Client: I have a nanobody designed against the HicB-like antitoxin of toxin-antitoxin system domain-containing protein from the Terrabacteria group.

The target sequence is: MKNKYWVVYINEDDSDWVNVTFPDIPGLKSCGVGIDDARKMVKEALEYAISLDFNNCKSIKMSDKSKIIEEYPNGLIEVMEAGV

The starting design is: QVQLVESGGGLVQAGDSLRLSCAASGRTPRIFAYAWFRQAPGKEREFVAAIDTSDGSTYYADSVRGRFTISKDNAKNTVNLRMNSLKSEDTAIYYCAAGRSFYEMGIYKESLYNYWGQGTQVTVSS

Modelled complex:
């Protein structure tokens, strides 16, 4: 029951803040202090969204990576597996 | 770590207005949502109001819609709850909360919020 989701990490230039966006889950946002904290926050945020909106999250089709690179040219792009 | 401190609680008469403030301090990552929850004696804690910091959208429990207003003062880094037309059933401990994640379907749920204040007592007498 686990699915895969695109995750994009974007550093604030003058800080250790990492903003997180989920290209295929509209309205889900997160952040961390550094990349390790941000990855923990990503896992928690995905599991939270899945627990609230299971049928929608389960049926998400991952966007083409080329579209994500075009929209977020300076982001670190990862695939995160999450599920109940 | 983020510290949230509520103030402005007290004893008022039914029909009165009251303003609660929540001061946020400490080194923080981006906060995407602030909320107020309340807990009346003998009841579970319940959602009151929330504000999305990215676009300023506000959310209210049906029991307070039209009477309460949540707002954020970015200069003072405070979140305020203006409470008008208070009723005896508004008597509760009011808690400020803040979340490092946002999902609109979850804004009314305690589990969205990572940081919590100690609470401030509001008592509305008839």
């Amino acid at each position: 029951m686990k699915n895969k989701y695109w995750v994009v990490y974007i550093n604030e230039d003058d800080s250790d803040w990492v903003n997180v966006t989920f290209p295929d889950i509209p309205g889900l946002k997160s952040c961390g202090v550094g990349i390790d904290d941000a990855r923990k926050m990503v896992k928690e945020a995905l599991e939270y969204a899945i627990s609230l909106d299971f049928n929608n999250c389960k049926s998400i089709k991952m966007s083409d990576k080329s579209k994500i690179i075009e929209e977020y040219p300076n982001g670190l792009i990862e695939v995160m597996e999450a599920g109940v | 770590q983020v510290q949230l401190v509520e103030s402005g609680g007290g004893l008022v008469q039914a029909g009165d207005s009251l303003r609660l403030s929540c001061a946020a301090s400490g080194r923080t990552p981006r906060i995407f949502a602030y909320a107020w929850f309340r807990q009346a004696p003998g009841k579970e804690r319940e959602f009151v109001a929330a504000i999305d910091t990215s676009d300023g959208s506000t959310y209210y429990a049906d029991s307070v819609r039209g009477r309460f207003t949540i707002s954020k003062d970015n200069a003072k880094n405070t979140v305020n709850l203006r409470m008008n037309s208070l009723k005896s059933e508004d008597t509760a401990i009011y808690y400020c909360a803040a979340g490092r994640s946002f999902y609109e379907m979850g804004i009314y749920k305690e589990s969205l919020y990572n940081y919590w204040g100690q609470g401030t007592q509001v008592t509305v007498s008839s």

How does it sit on the target?

Consultant: Mostly through CDR3. Binder F102 makes a backbone hydrogen bond with target strand residue K29. Binder Y103 rests against target G27, L28, Y48 and A49 and hydrogen-bonds to D53, while binder S111 and L112 also meet the helix at Y48. CDR1 lies along target K29 to V33, and S54 in CDR2 reaches K29. All structures and outcomes here come from computation, not experiment.

Client: Which binds more strongly, the F32M mutant or the starting design?

Consultant: The mutant is predicted to be stronger, and becomes the best design so far. Methionine in CDR1 covers target K29, S30 and C31 just as phenylalanine does, so those contacts don't explain the gain. Nearby adjustments may: binder D55 gains a salt bridge to target K29, although binder R27 loses its bridge to target D16.

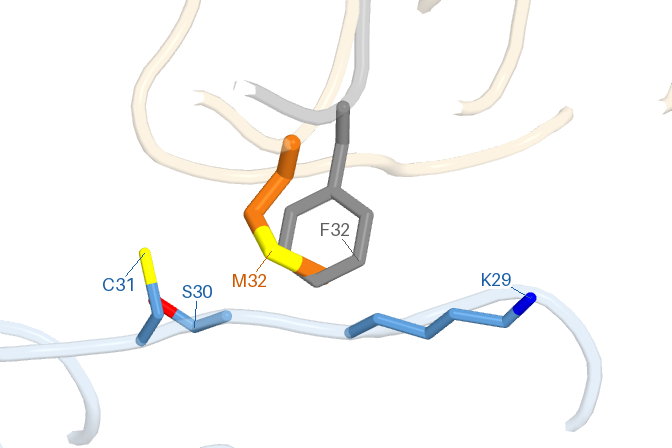
F32M beside target K29, S30 and C31, with the old side chain gray, the new one orange and target residues blue. Here and below, any dashes link polar atoms that lie close in one sampled model; the text follows the consensus of the predictions, so the two can differ.

Client: True or false: relative to the best design so far, K109L would favor binding.

Consultant: False; predicted binding is about the same, so K109 stays. Either side chain at this CDR3 position leans on target L52, suggesting that lysine's hydrocarbon stem serves as well as leucine.

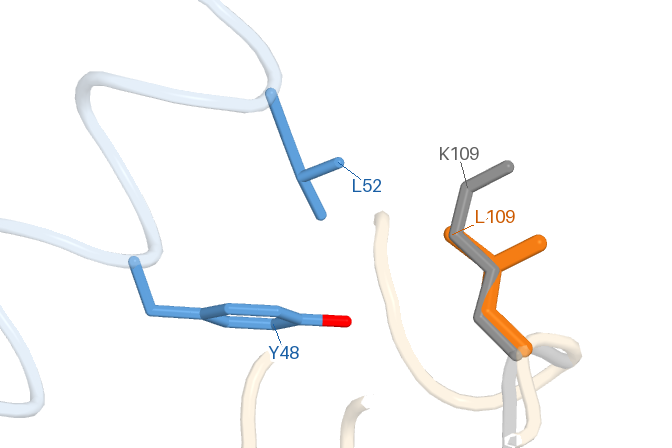
K109L with target Y48 and L52.

Client: Would you expect P29R with E104I to help the binder engage?

Consultant: Yes, the pair is predicted to help, and both carry forward. In CDR1, proline only grazes target V33, whereas arginine rests on it and forms a salt bridge with target D16. In CDR3, isoleucine keeps the backbone hydrogen bond to target G27 and adds packing there. Binder R30 also moves from target E12, W17 and C31 to D37 and M41. Neither substitution can take the credit alone.

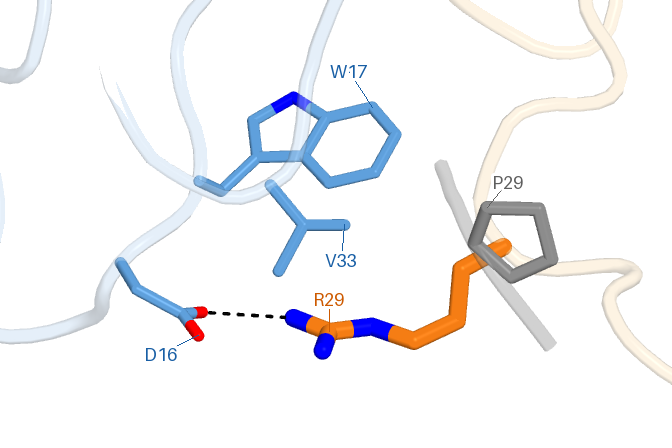
P29R with target D16, W17 and V33.

Client: How does L112F rank against the best design so far?

Consultant: The mutant is predicted to bind far more weakly. Binder L112 lies against target Y48 and hydrogen-bonds to it through the backbone, while phenylalanine finds no lasting contact. Binder Y103 loses Y48 too, so the larger ring may disturb how CDR3 fits around that tyrosine.

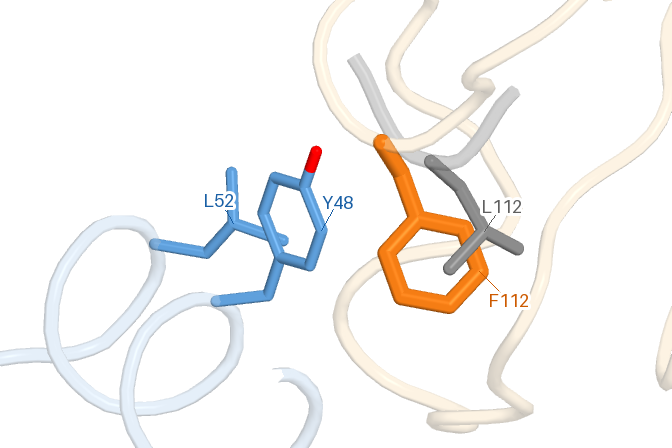
L112F with target Y48 and L52.

Client: True or false: Y103L would favor binding.

Consultant: False; it is predicted to disfavor binding heavily. The binder's tyrosine nestles between target loop residues I25, G27 and L28 and helix residues Y48, A49 and L52. With leucine, no reliable binding arrangement emerges. A smaller hydrophobic side chain probably cannot span that space.

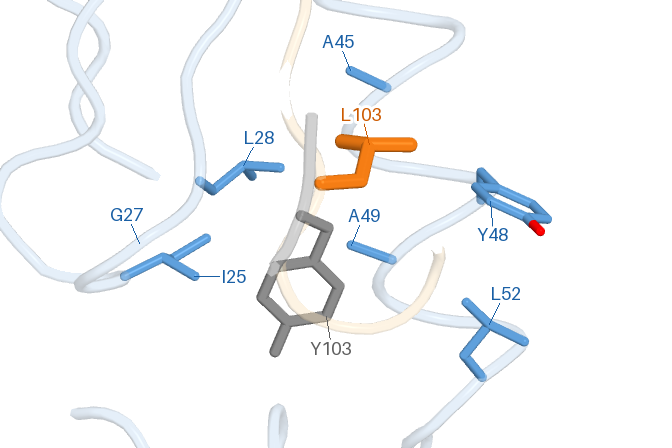
Y103L with target I25, G27, L28, Y48, A49 and L52.

Client: Would you expect S111E to help?

Consultant: No, it is expected to hinder engagement severely. Serine in CDR3 sits against target Y48 and hydrogen-bonds to it, but glutamate hardly reaches the ring. The longer, charged side chain seems ill suited to such a close polar contact.

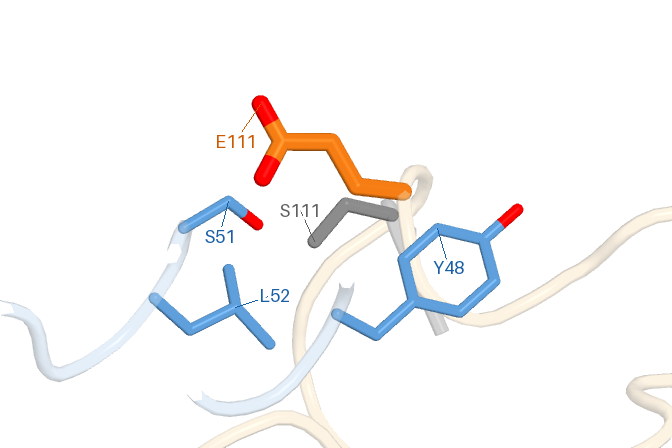
S111E with target Y48, S51 and L52.

Client: Which binds more strongly, the D55E and G106V mutant or the best design so far?

Consultant: The best design so far, by a wide predicted margin. Glutamate in CDR2 preserves the salt bridge to target K29. Valine in CDR3 presses on target L52, which glycine only brushes, and binder Y103 loses its packing on target Y48. Crowding by valine is plausible, but the two substitutions cannot be separated.

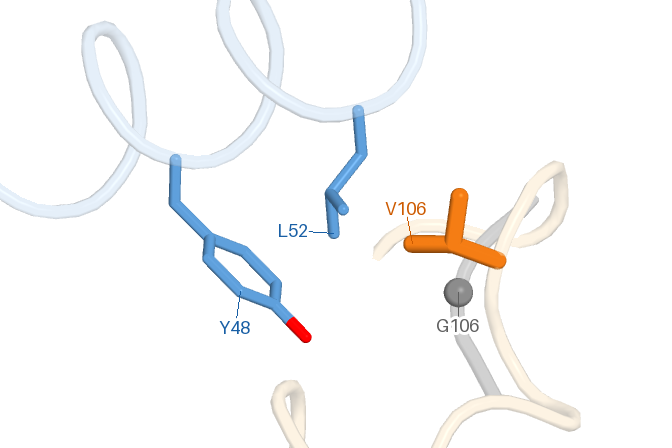
G106V with target Y48 and L52.

Client: True or false: F102Y with S111R would favor binding.

Consultant: False; computed binding is much weaker. Tyrosine retains phenylalanine's backbone bond and packing with target K29. Arginine still touches target Y48 but lacks serine's hydrogen bond, and binder R29 loses target D16 and V33. The missing hydrogen bond would fit with S111E, though either substitution could be responsible.

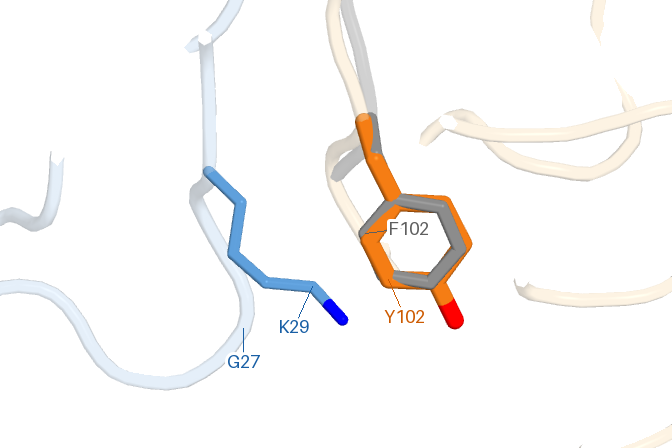
F102Y with target G27 and K29.

Client: Should F102H help the binder engage?

Consultant: No, the prediction is a large setback. The backbone hydrogen bond to target K29 survives, but the packing against that residue disappears. Histidine is smaller and more polar, and probably covers the lysine's hydrocarbon stem less well than phenylalanine.

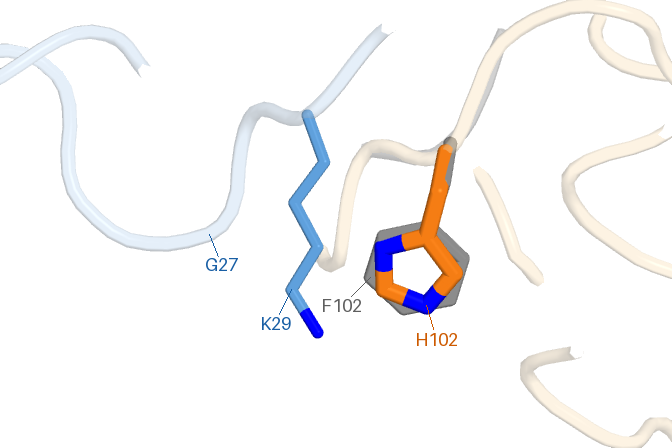
F102H with target G27 and K29.

Client: Where does F102R rank against the best design so far?

Consultant: Far below it in predicted binding. Arginine keeps the backbone bond to target K29 and adds a hydrogen bond to the backbone of target G27, but it replaces ring packing with a positive charge beside K29. The binder shifts, and its R29 loses target D16 and V33. Repulsion likely compounds the lost packing.

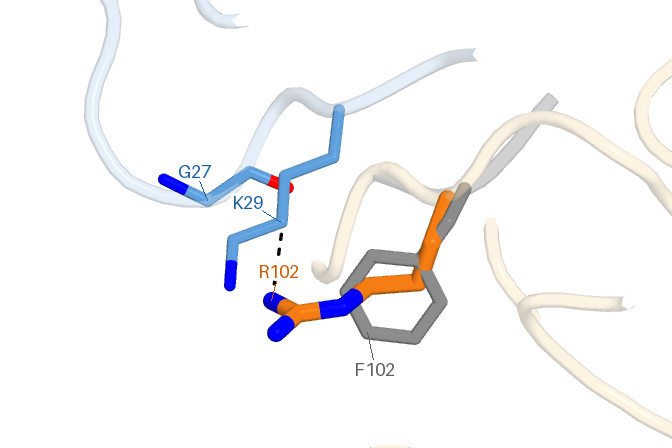
F102R with target G27 and K29.

Client: True or false: R29H would favor binding.

Consultant: False; it is predicted to weaken binding. Histidine still rests on target V33 but gives up the salt bridge to D16, and binder R30 loses packing on target D37 and M41. This suggests that arginine's reach and charge matter here.

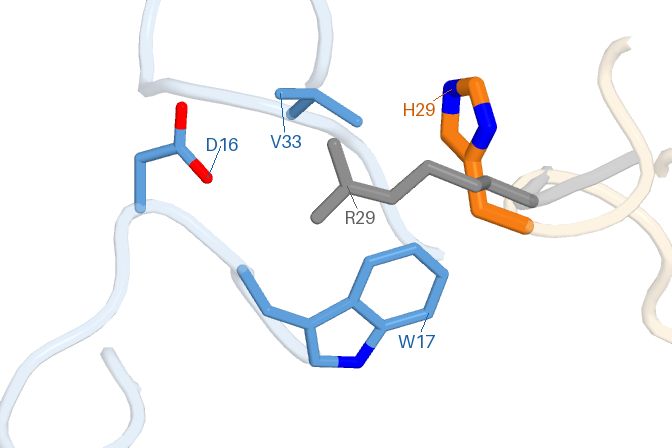
R29H with target D16, W17 and V33.

Client: Would you expect R100L to help?

Consultant: No, modelled engagement is weaker. Both side chains at this CDR3 position contact target M41, but only arginine pairs with E44 on the same helix. Hydrophobic contact alone apparently cannot replace the salt bridge.

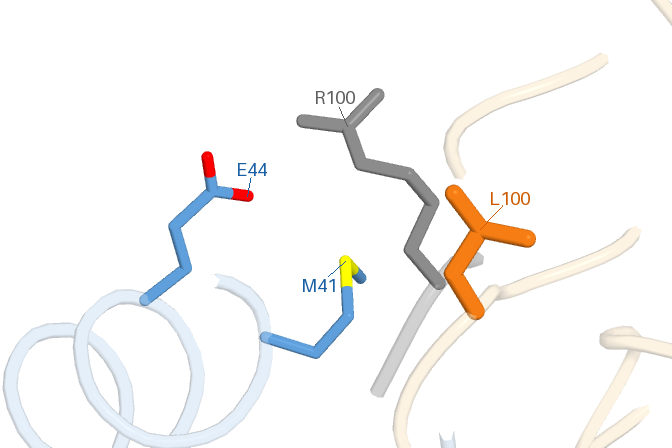
R100L with target M41 and E44.

Client: Which is stronger, Y103H or the best design so far?

Consultant: The best design so far is predicted to be much stronger. The histidine mutant cannot be placed on the target with confidence. Its smaller, more polar ring presumably fails to reproduce tyrosine's packing from target I25 across to L52, so aromatic character alone seems insufficient.

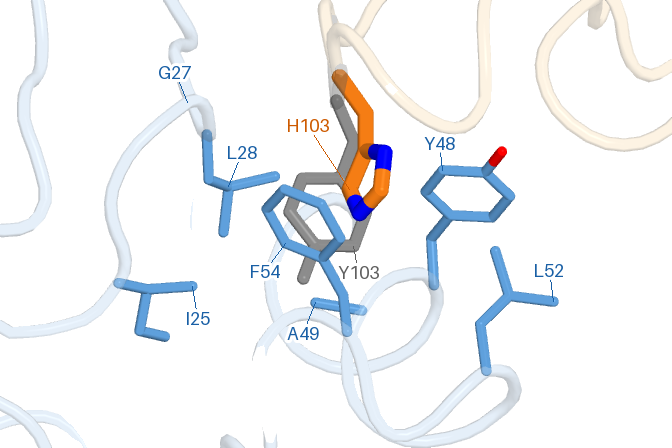
Y103H with target I25, G27, L28, Y48, A49 and L52.

Client: True or false: D55N would favor binding.

Consultant: False; computed binding is essentially unchanged, and D55 stays. The salt bridge to target K29 gives way to a glancing contact. That bridge may contribute little overall, as is common when water competes for the charges.

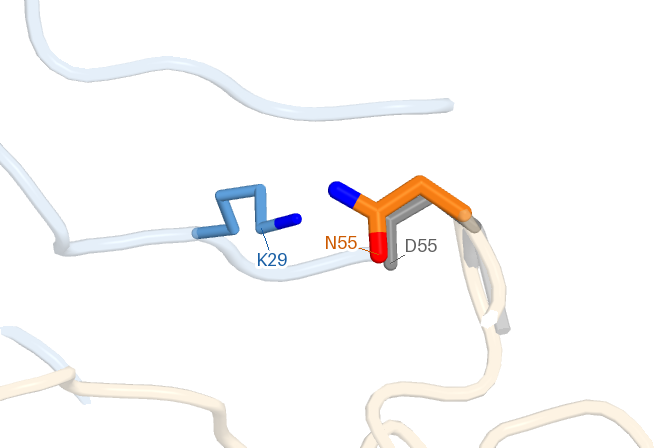
D55N with target K29.

Client: Would F102N with G106E help engagement?

Consultant: No, the pair is predicted to hinder it greatly, leaving no trustworthy pose to inspect. Asparagine removes the ring that covers target K29, while glutamate adds bulk and charge where glycine skims target Y48 and L52. Either change, or both, could be at fault.

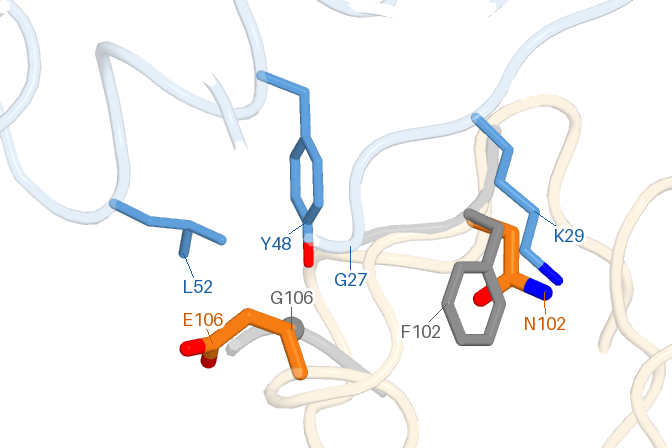
F102N and G106E with target G27, K29, Y48 and L52.

Client: How does S111D with L112I rank against the best design so far?

Consultant: Its predicted binding is far weaker. Both new side chains still touch target Y48, but the hydrogen bonds from binder S111 and the L112 backbone are gone, and CDR1 contacts rearrange. Precise geometry around Y48 seems to matter, though neither substitution is isolated.

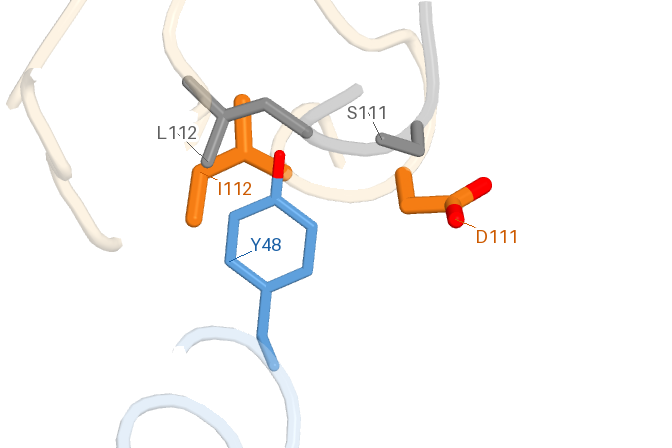
S111D and L112I with target Y48.

Client: True or false: M105S with S111R would favor binding.

Consultant: False; it is expected to disfavor binding strongly. Binder position 105 trades a faint contact with target L52 for a hydrogen bond to D53, while arginine at 111 leaves target Y48 for S51. Every mutant replacing binder S111 loses its hydrogen bond to Y48 and fares poorly, which points to S111R without clearing M105S.

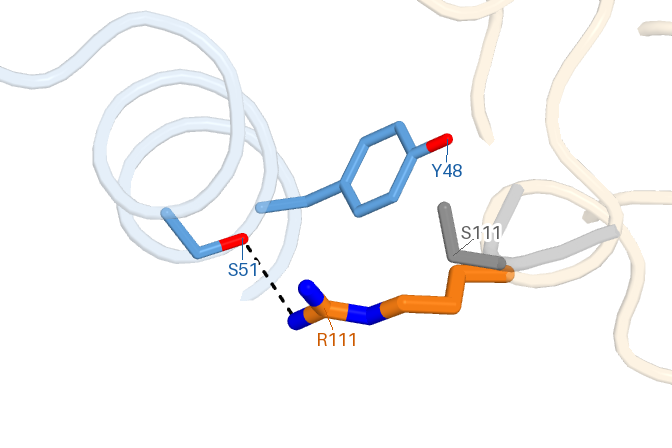
S111R with target Y48 and S51.

Client: Would you expect Y103D to help?

Consultant: No, predicted engagement drops sharply, with no dependable pose. Aspartate removes the large ring and would put a charge among target L28, Y48, A49 and L52. As with leucine and histidine, it probably leaves this largely hydrophobic space unfilled.

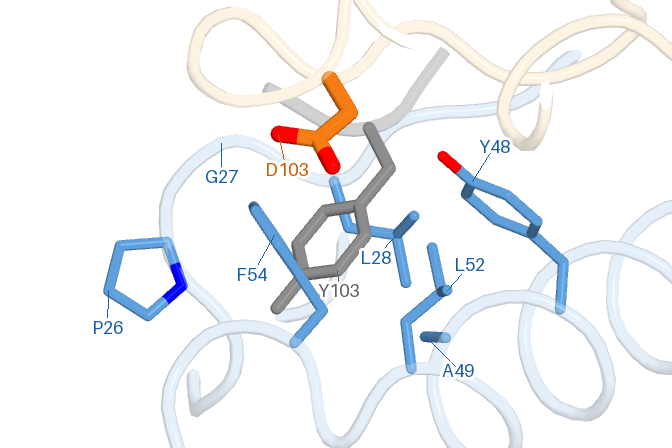
Y103D with target G27, L28, Y48, A49 and L52.

Client: Which binds more strongly, M105K or the best design so far?

Consultant: The mutant is predicted to be stronger, and it is kept. Methionine in CDR3 makes only slight contact with target L52, whereas lysine lies against target loop residue D53 and forms a salt bridge with it. An underused position seems to gain a complementary charge.

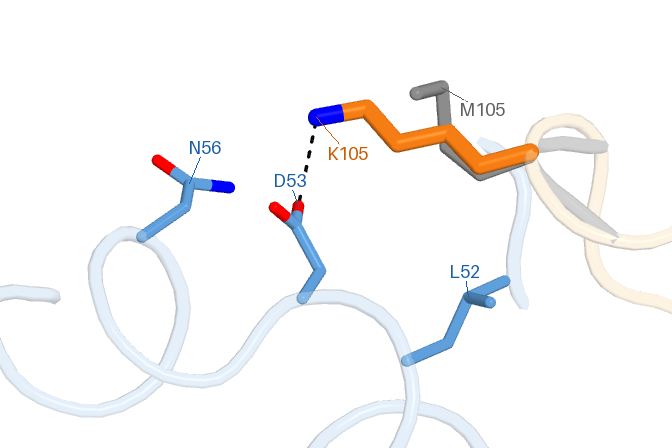
M105K with target L52, D53 and N56.

Client: Which design is best overall?

Consultant: The one carrying F32M, P29R, E104I and M105K. It is predicted to bind far better than the start, and its interface is modelled with confidence.

Its sequence is: QVQLVESGGGLVQAGDSLRLSCAASGRTRRIMAYAWFRQAPGKEREFVAAIDTSDGSTYYADSVRGRFTISKDNAKNTVNLRMNSLKSEDTAIYYCAAGRSFYIKGIYKESLYNYWGQGTQVTVSS

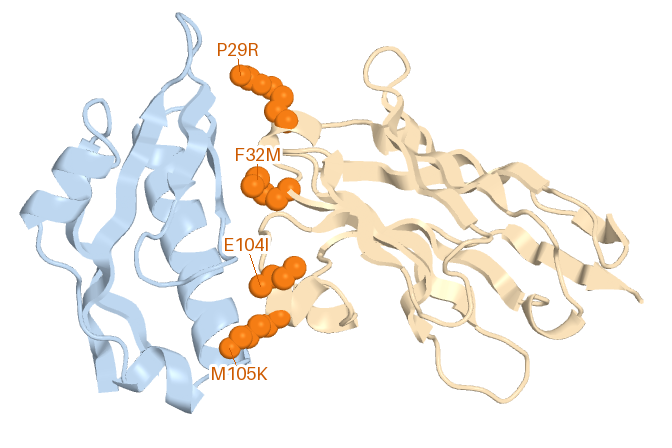
The whole final complex, with the target pale blue, the binder pale orange and side chains that differ from the start as orange spheres.

Client: What does this target want from a binder?

Consultant: The predictions favor a closely fitted CDR3 core. Binder Y103 supplies a large ring between the target's loop and helix, and F102 lays a nonpolar ring on target K29, with the backbones of 102 and 104 bonding to target K29 and G27. Target Y48 is best served by the small hydroxyl side chain of binder S111 and by leucine at 112.

Around that core, they favor long, positive side chains facing the target's acids: binder R29 with D16, R100 with E44 and K105 with D53. Binder R30 also pairs with target D37, though it is never substituted. Methionine is preferred to phenylalanine at binder position 32, and isoleucine at 104 is supported only alongside P29R. Binder positions 55 and 109 tolerate asparagine and leucine respectively.

The predictions argue against smaller side chains at binder position 103, polar or positive ones at 102, charged ones at 111 and a bulky ring at 112. Glycine is the safer choice at 106, although that evidence comes only from paired substitutions.